The target is a regulatory protein from Frankia, possibly a single domain of it.

Target sequence: MRVIPVNETLLTNVVAVSTATPDVDLDGKPKANRDGLPVHVVQVAVTYNGDASLLKVKVAGEPPKVSVGVPVALVGLTGTQWAMTDRHGISWSAREIRPLPAAPPPAAPPAGKN

Starting antibody Fv, numbered sequentially along each chain, with H: marking heavy-chain residues, L: light-chain residues and no prefix the target's: VH: QVQLVQSGAEVKKPGASVKVSCKASGYTFTDGAISWVRQAPGQGLEWMGVIDYLNLANYAQKLQGRVTMTTDTSTSTAYMELRSLRSDDTAVYYCARFDKIYLDVWGQGTTVTVSS VL: DIQMTQSPSSLSASVGDRVTITCRASEDVGGLLSWYQQKPGKAPKLLIYAANKLQTGVPSRFSGSGSGTDFTLTISSLQPEDFATYYCQQLGNGWTFGQGTKLEIK

This is the structural model for those sequences.
């Protein structure tokens, strides 16, 4: 399996930490996907099992309208493992990065549940 | 060397506005965001907001409606304007570079005094 | 707004002591928490980011732990230069700071 689907519902505290910027090659030229759509990158902080990580998440098509510090939803998150002679990693892609409206906390907490 | 250099001290009357500048150097301005943080005399740090190079800002709820942040990428400069000043807006105002998930480089601070 | 409450508000300790400072969030912020040191008349300095990651150039006697709502900054062997005020900051939503902990060296 080259492209691995991610269960994004297990990620918590998902926050944009950059705006959308064009994905560029080593010469600074904009990248496009297989279908010729422009690709943008948003850096996103996530938490899993109490551990915070930074993901560079690629989105094809219209750049997501996100600002720094805004909670977001990652829709259709996938990881693609890559390897080179001396390096390897995971490339992250989403079908959509959707900003979430900030909501005030409820006046009373929900009933205590785990 | 990454540096943030802020404009000089200001003395204002209640009801006025103040605009503080923050000039960045030593890095590509579009690679990070600028956050503003203030500190009243003898008090703790208060986050005011963050702005990116596309001028998309996220403001602290307490200051929404009174603060405007802007950037000028051609001069690598961020600005913070606080309107309808009150005496409790007397503080040192800091700009700081937001690099992914932390505020790593801070300006020297700008003292703003609001007195009648 | 997410409120951040630090404990204690101040403390005194001797060189070589182990010092623990806590920070509690009113809402779950996951691992999105940073610790700063501020000396009188100076801008804050980043110590710890992502709850437990040490910033480059910060001595290894500093460490951070916790996730969700409860976080701890530890100084394993206090040095004279560690006299400062320490702040936590959450980066989940609204980026609020704790009220600070003043550490005095005796």
């Amino acid at each position: 399996m080259r492209v691995i689907p991610v269960n994004e519902t297990l990620l918590t505290n998902v926050v944009a930490v950059s705006t959308a910027t064009p994905d560029v090659d080593l010469d600074g030229k904009p990248k496009a996907n297989r279908d010729g759509l422009p690709v943008h990158v948003v850096q996103v902080a996530v938490t899993y099992n109490g551990d915070a990580s930074l993901l560079k998440v690629k989105v094809a098509g219209e750049p997501p309208k996100v600002s720094v510090g805004v909670p977001v939803a990652l829709v259709g998150l996938t990881g693609t493992q890559w390897a080179m002679t001396d390096r390897h990693g995971i490339s992250w892609s989403a079908r959509e990065i959707r900003p979430l409206p900030a909501a005030p906390p409820p006046a009373a907490p929900p009933a205590g549940k785990n | 060397q990454v540096q943030l250099v802020q404009s000089g001290a200001e003395v204002k009357k209640p009801g006025a506005s103040v605009k503080v500048s923050c000039k960045a150097s030593g890095y590509t301005f579009t690679d990070g965001a600028i956050s503003w943080v203030r500190q009243a005399p003898g008090q703790g740090l208060e986050w005011m907001g963050v702005i990116d190079y596309l001028n998309l800002a996220n403001y602290a709820q307490k200051l929404q409606g009174r603060v405007t942040m802007t950037t000028d990428t051609s001069t690598s400069t961020a600005y913070m304007e606080l309107r309808s000043l009150r005496s409790d807006d007397t503080a040192v105002y800091y700009c700081a570079r937001f690099d992914k998930i932390y505020l790593d480089v801070w300006g020297q601070g700008t003292t703003v005094t609001v007195s009648s | 707004d997410i409120q951040m409450t630090q404990s204690p508000s101040s403390l005194s300790a001797s060189v070589g002591d182990r010092v623990t400072i806590t920070c509690r969030a009113s809402e779950d912020v996951g691992g999105l928490l940073s610790w700063y040191q501020q000396k009188p008349g100076k801008a804050p300095k980043l110590l710890i980011y992502a709850a437990n990651k040490l910033q480059t150039g910060v001595p290894s006697r500093f460490s951070g732990s916790g996730s969700g709502t409860d976080f701890t900054l530890t100084i394993s062997s206090l040095q004279p230069e560690d006299f400062a005020t320490y702040y936590c900051q959450q980066l989940g939503n609204g980026w609020t700071f704790g009220q600070g902990t003043k550490l005095e060296i005796k």

Every structure here is predicted, and every effect reflects a model's score for the interface rather than a measurement.

The first design makes the replacement H:L56I in CDR-H2, and the modelled interface improves. Leucine lies against S67 alone, whereas isoleucine, which branches closer to the backbone, also reaches T19 and so spans two target loops. Nearby, H:D52 gains a hydrogen bond to T19. The price is the packing of H:A33 on V68 and H:L54 on T19, plus the hydrogen bond from H:N58 to the G69 backbone. A better fit around T19 probably outweighs these losses, and this design becomes the incumbent.

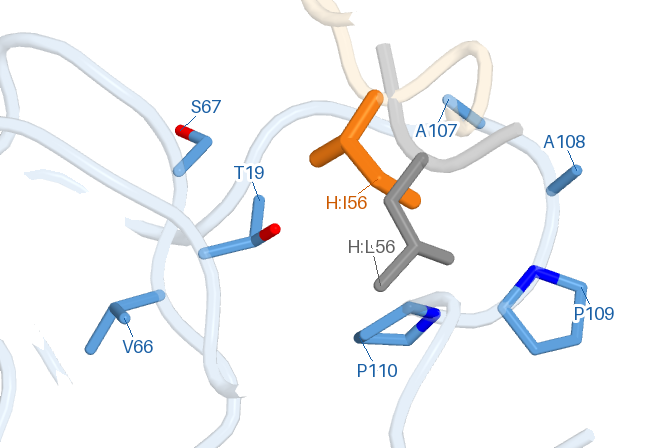
H:L56I beside T19, V66 and S67, with the old side chain in gray, the new one in orange and target residues in blue. These views use one predicted model apiece and draw its polar contacts as dashes; the text goes by what most predictions agree on, which may be fewer bonds.

Next door, H:N55I is predicted to be harmful. The asparagine only brushes A107 and A108 in the target's proline-rich tail, and isoleucine finds no lasting partner. The contacts explain little, though a hydrophobic group with nothing to cover may suit this loop poorly.

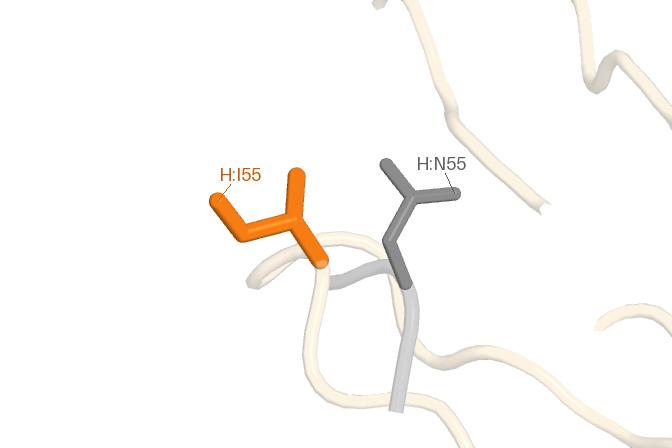
H:N55I, with no target residue near enough to draw.

With H:A57L, also in CDR-H2, predicted binding is greatly reduced. Alanine grazes S67 and P105, while the leucine variant makes a hydrogen bond from its backbone to S67. That looks like a gain, so the contacts do not account for the drop.

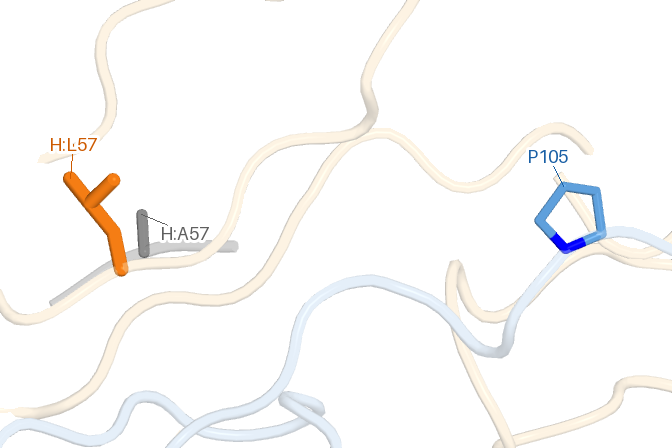
H:A57L near P105 of the target.

In CDR-L1, L:D28H makes the modelled interaction weaker. Histidine keeps the backbone hydrogen bond to N13 and adds another through its side chain. Losing the negative charge or accommodating the ring may cost more than that bond returns, but the cause is unclear. The incumbent keeps its aspartate.

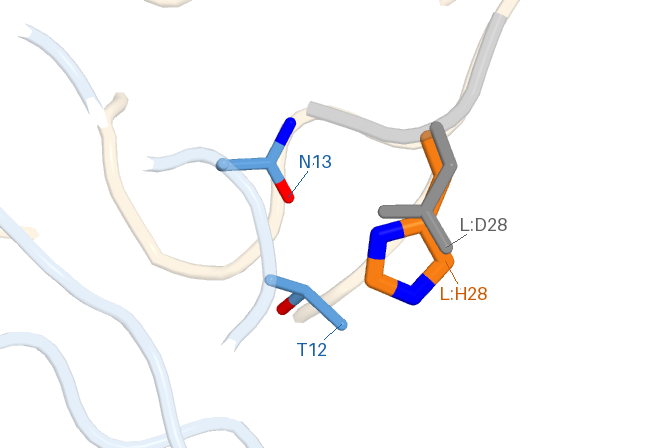
L:D28H alongside T12 and N13.

H:N58I, in CDR-H2, is far inferior by the score. Asparagine hydrogen-bonds to the backbone of V68, and isoleucine trades this for packing against G69 and V70. Elsewhere, H:I101 picks up V17 and L:K53 bonds to the A52 backbone, but L:L32 leaves A45 and L:N93 leaves P71. The likely problem is that an exposed stretch of target backbone needs a polar partner, which a hydrocarbon cannot supply.

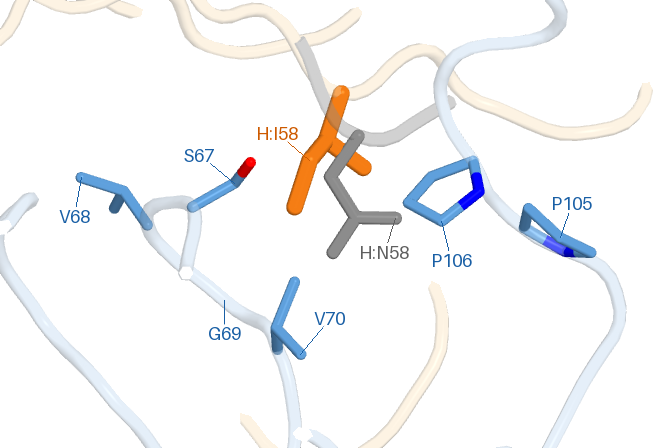
H:N58I against the target loop from S67 to V70.

After L:G31N in CDR-L1, the modelled interface deteriorates sharply. The glycine makes a backbone hydrogen bond to T47, on a target strand, and with asparagine the complex cannot be placed with confidence. Such a close approach may leave no room for a side chain, or may need a backbone conformation that favors glycine.

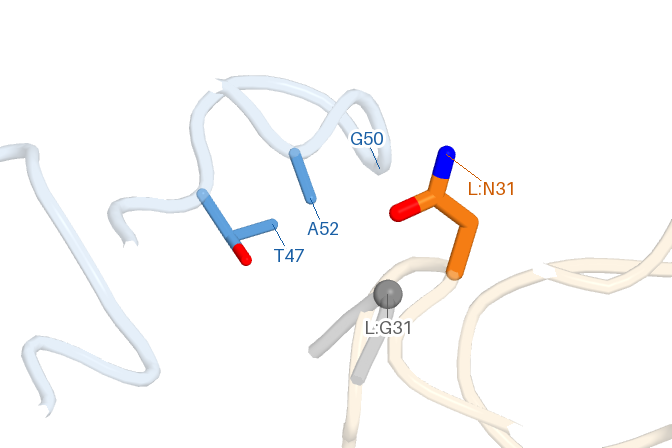
L:G31N with T47, G50 and A52.

The neighboring replacement L:L32F is predicted to be very harmful. Leucine sits against N13, V15 and A45, while phenylalanine contacts A45, V46 and A52. The binder shifts on the target, and L:N93 loses P71. The larger, rigid ring seems to be accommodated only by moving the whole interface.

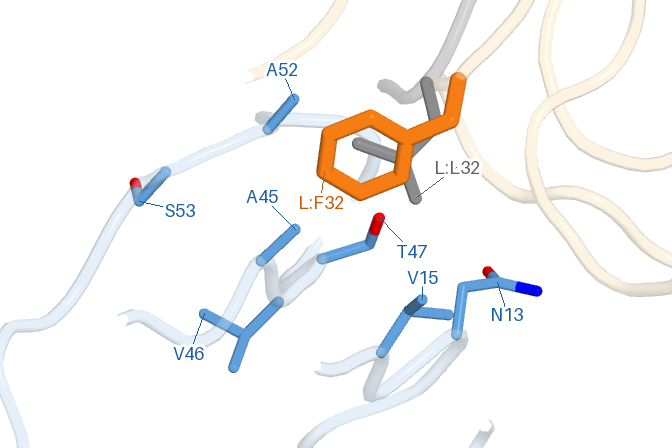
L:L32F among N13, V15, A45, V46 and A52.

Back in CDR-H2, H:D52S reduces predicted binding. Aspartate hydrogen-bonds to T19, whereas the shorter, uncharged serine merely rests against it. H:Y53 gains packing on T21, which apparently does not make up for losing a good acceptor for the threonine.

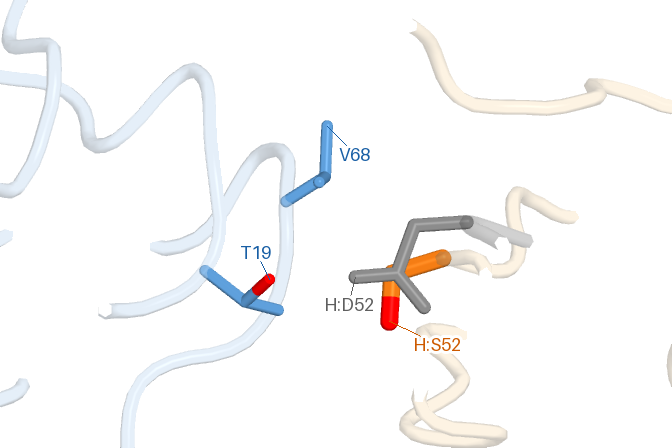
H:D52S with T19 and V68.

The modelled interaction gets much weaker with H:N58A. The hydrogen bond to the V68 backbone disappears, the methyl group hardly reaches that residue, and L:N93 again comes off P71. Since a small side chain fares badly too, crowding alone is unlikely to explain the isoleucine result.

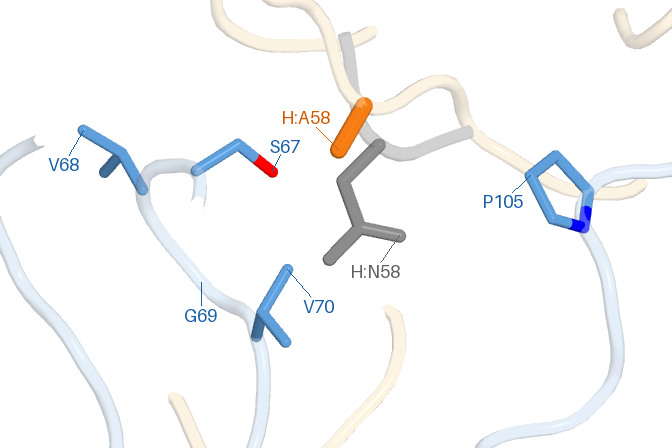
H:N58A facing S67, V68, G69 and V70.

L:L91P, in CDR-L3, comes out far below the incumbent by the score. Leucine makes only glancing contact with V15, yet the proline variant has no reliable docked arrangement. Proline restricts the backbone and removes its amide hydrogen, so the damage may be to the shape of the loop.

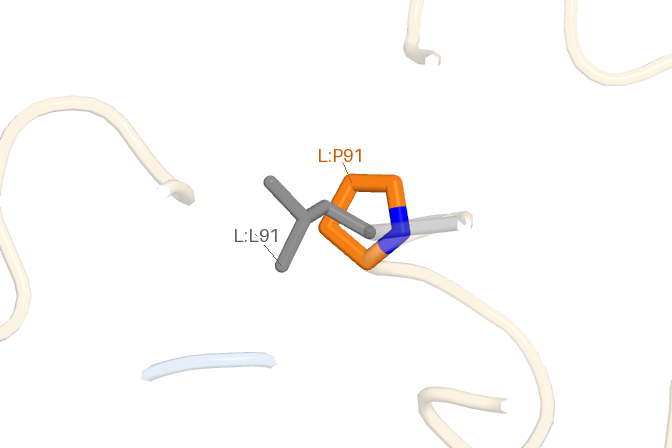
L:L91P laid onto the incumbent's pose, with no target residue close enough to show.

For H:N58W, predicted binding is severely reduced. Where asparagine bonds to the V68 backbone, tryptophan yields no trustworthy model of the complex, so its contacts cannot be read. The indole can donate a hydrogen bond, but is probably too large to take up the amide's position.

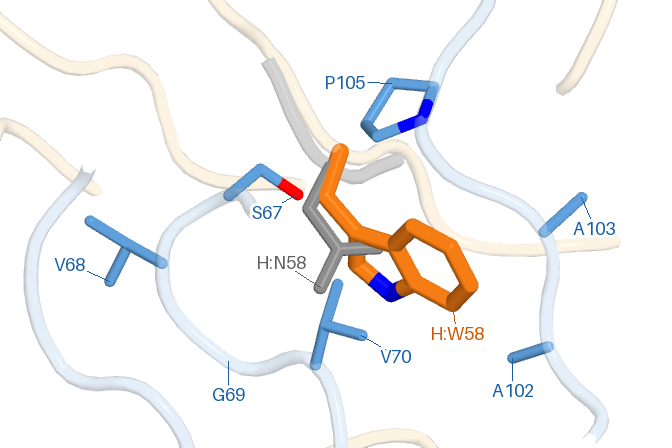
H:N58W laid onto the incumbent's pose, near S67 to V70 and P105.

H:N58L also makes the modelled interface deteriorate badly. Leucine packs against G69 but cannot form the bond to V68. L:K53 gains a salt bridge to D51, while H:I56 loses T19 and L:N93 loses P71. Leucine is close to asparagine in size and shape, which makes this the clearest indication that the amide itself matters. H:N58 stays.

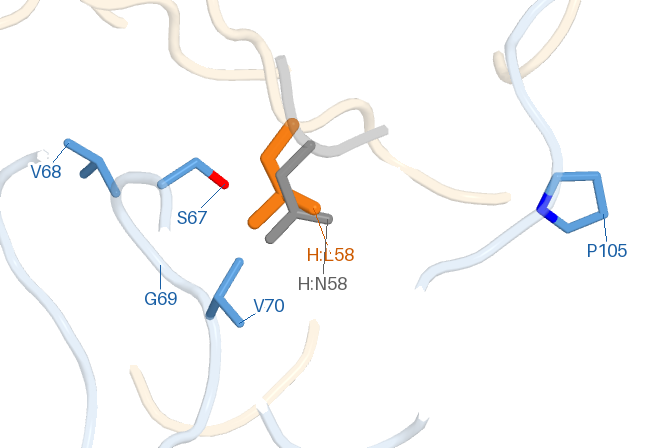
H:N58L beside V68, G69 and V70.

In CDR-L3, L:G92Y is predicted to be helpful. Glycine only skims V15, G69 and P71, whereas tyrosine packs against N13, V15 and P71. An aromatic face suits valine and proline, and it appears to fill vacant space between two target loops. H:N58 recovers its bond to the G69 backbone and L:K53 forms the salt bridge with D51, although L:L32 gives up V15 and A45. The incumbent now carries H:L56I/L:G92Y.

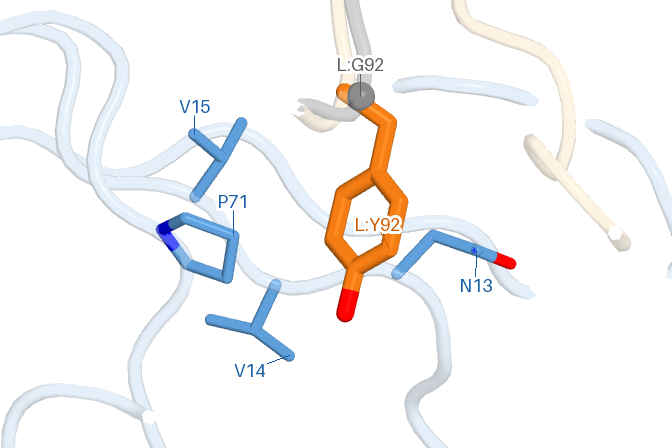
L:G92Y with N13, V14, V15 and P71.

H:Y59E, in CDR-H2, leaves predicted binding essentially unchanged. Neither tyrosine nor glutamate holds a steady contact with the target, which is presumably why such a large change in chemistry passes unnoticed. The replacement is not carried forward.

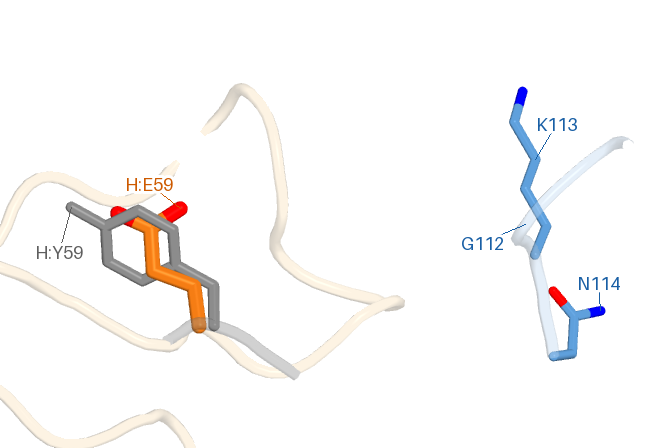
H:Y59E near G112, K113 and N114 at the target's C-terminus.

H:A57H is predicted to be harmless, but offers no clear advantage and is not kept. Alanine's faint contact with S67 becomes a hydrogen bond from the binder's backbone, while the salt bridge between L:K53 and D51 is lost. Leucine made the same bond on the previous incumbent and fared much worse, so neither that bond nor bulk alone explains this position. The more polar histidine may simply be easier to leave exposed.

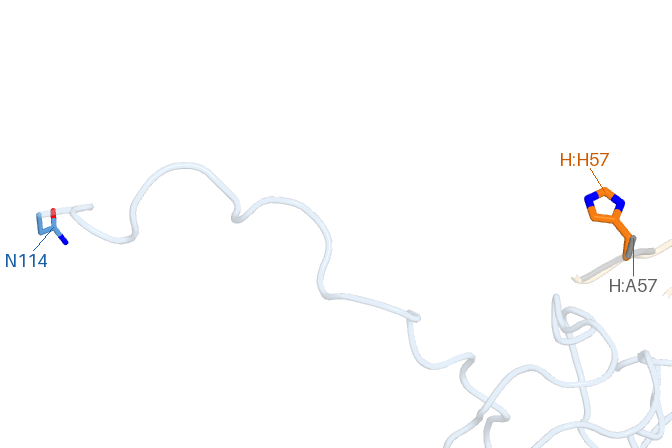
H:A57H near N114 of the target.

With L:G30D in CDR-L1, the modelled interaction becomes far weaker. Glycine hydrogen-bonds through its backbone to N13, and the aspartate variant settles into no convincing pose. As at L:G31, a side chain may obstruct the close approach or distort the loop, and here it also adds a charge near L:D28.

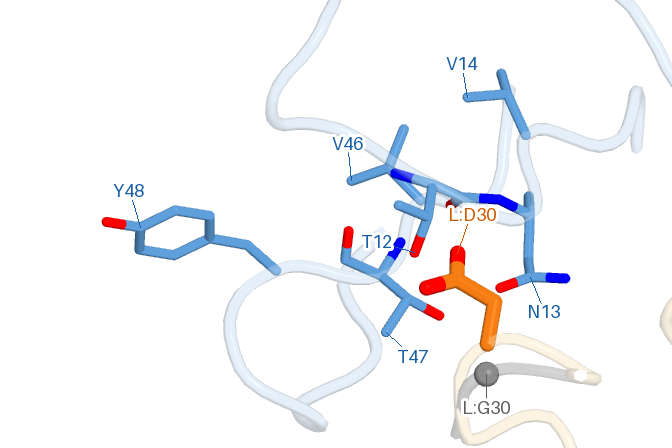
L:G30D laid onto the incumbent's pose, with T12, N13, V14 and T47.

The best design overall is H:L56I/L:G92Y, which is far superior to the start by the score and has a confidently predicted interface.

Its sequence: VH: QVQLVQSGAEVKKPGASVKVSCKASGYTFTDGAISWVRQAPGQGLEWMGVIDYLNIANYAQKLQGRVTMTTDTSTSTAYMELRSLRSDDTAVYYCARFDKIYLDVWGQGTTVTVSS VL: DIQMTQSPSSLSASVGDRVTITCRASEDVGGLLSWYQQKPGKAPKLLIYAANKLQTGVPSRFSGSGSGTDFTLTISSLQPEDFATYYCQQLYNGWTFGQGTKLEIK

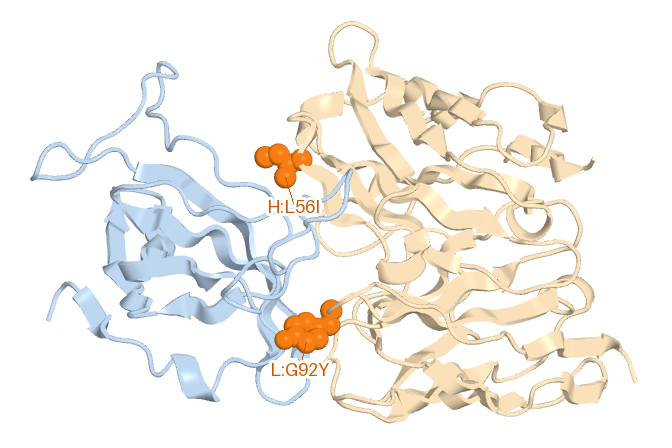
The final complex, with the target in pale blue, the binder in pale orange and the side chains of H:L56I/L:G92Y as orange spheres.

The predictions favor a binder that holds the target loop from S67 to P71 with both polar and hydrophobic groups. H:N58 supplies an amide to the backbone of V68 and G69, and every substitute tried is much worse. Around it, H:V50, H:F98 and L:W95 cover V68, and L:N93 rests on P71. T19 is best served by an acceptor at H:D52 and the β-branched H:I56, while the surface formed by N13, V15 and P71 favors the aromatic L:Y92.

On the light-chain side, the models prefer glycines at L:G30 and L:G31, whose backbones bond to N13 and T47, with L:D28 and L:L32 left as they are. The target's strands also meet H:K100 at Q43 and L54, H:I101 at L54 and L:K53 at D51, though these binder positions are untested.

The predictions argue against side chains on those CDR-L1 glycines, phenylalanine in place of L:L32, proline in place of L:L91, and large aliphatic residues in place of H:N55 or H:A57. They favor filling vacant space while preserving the existing hydrogen bonds, and an extra bond is no guarantee of a better modelled interface.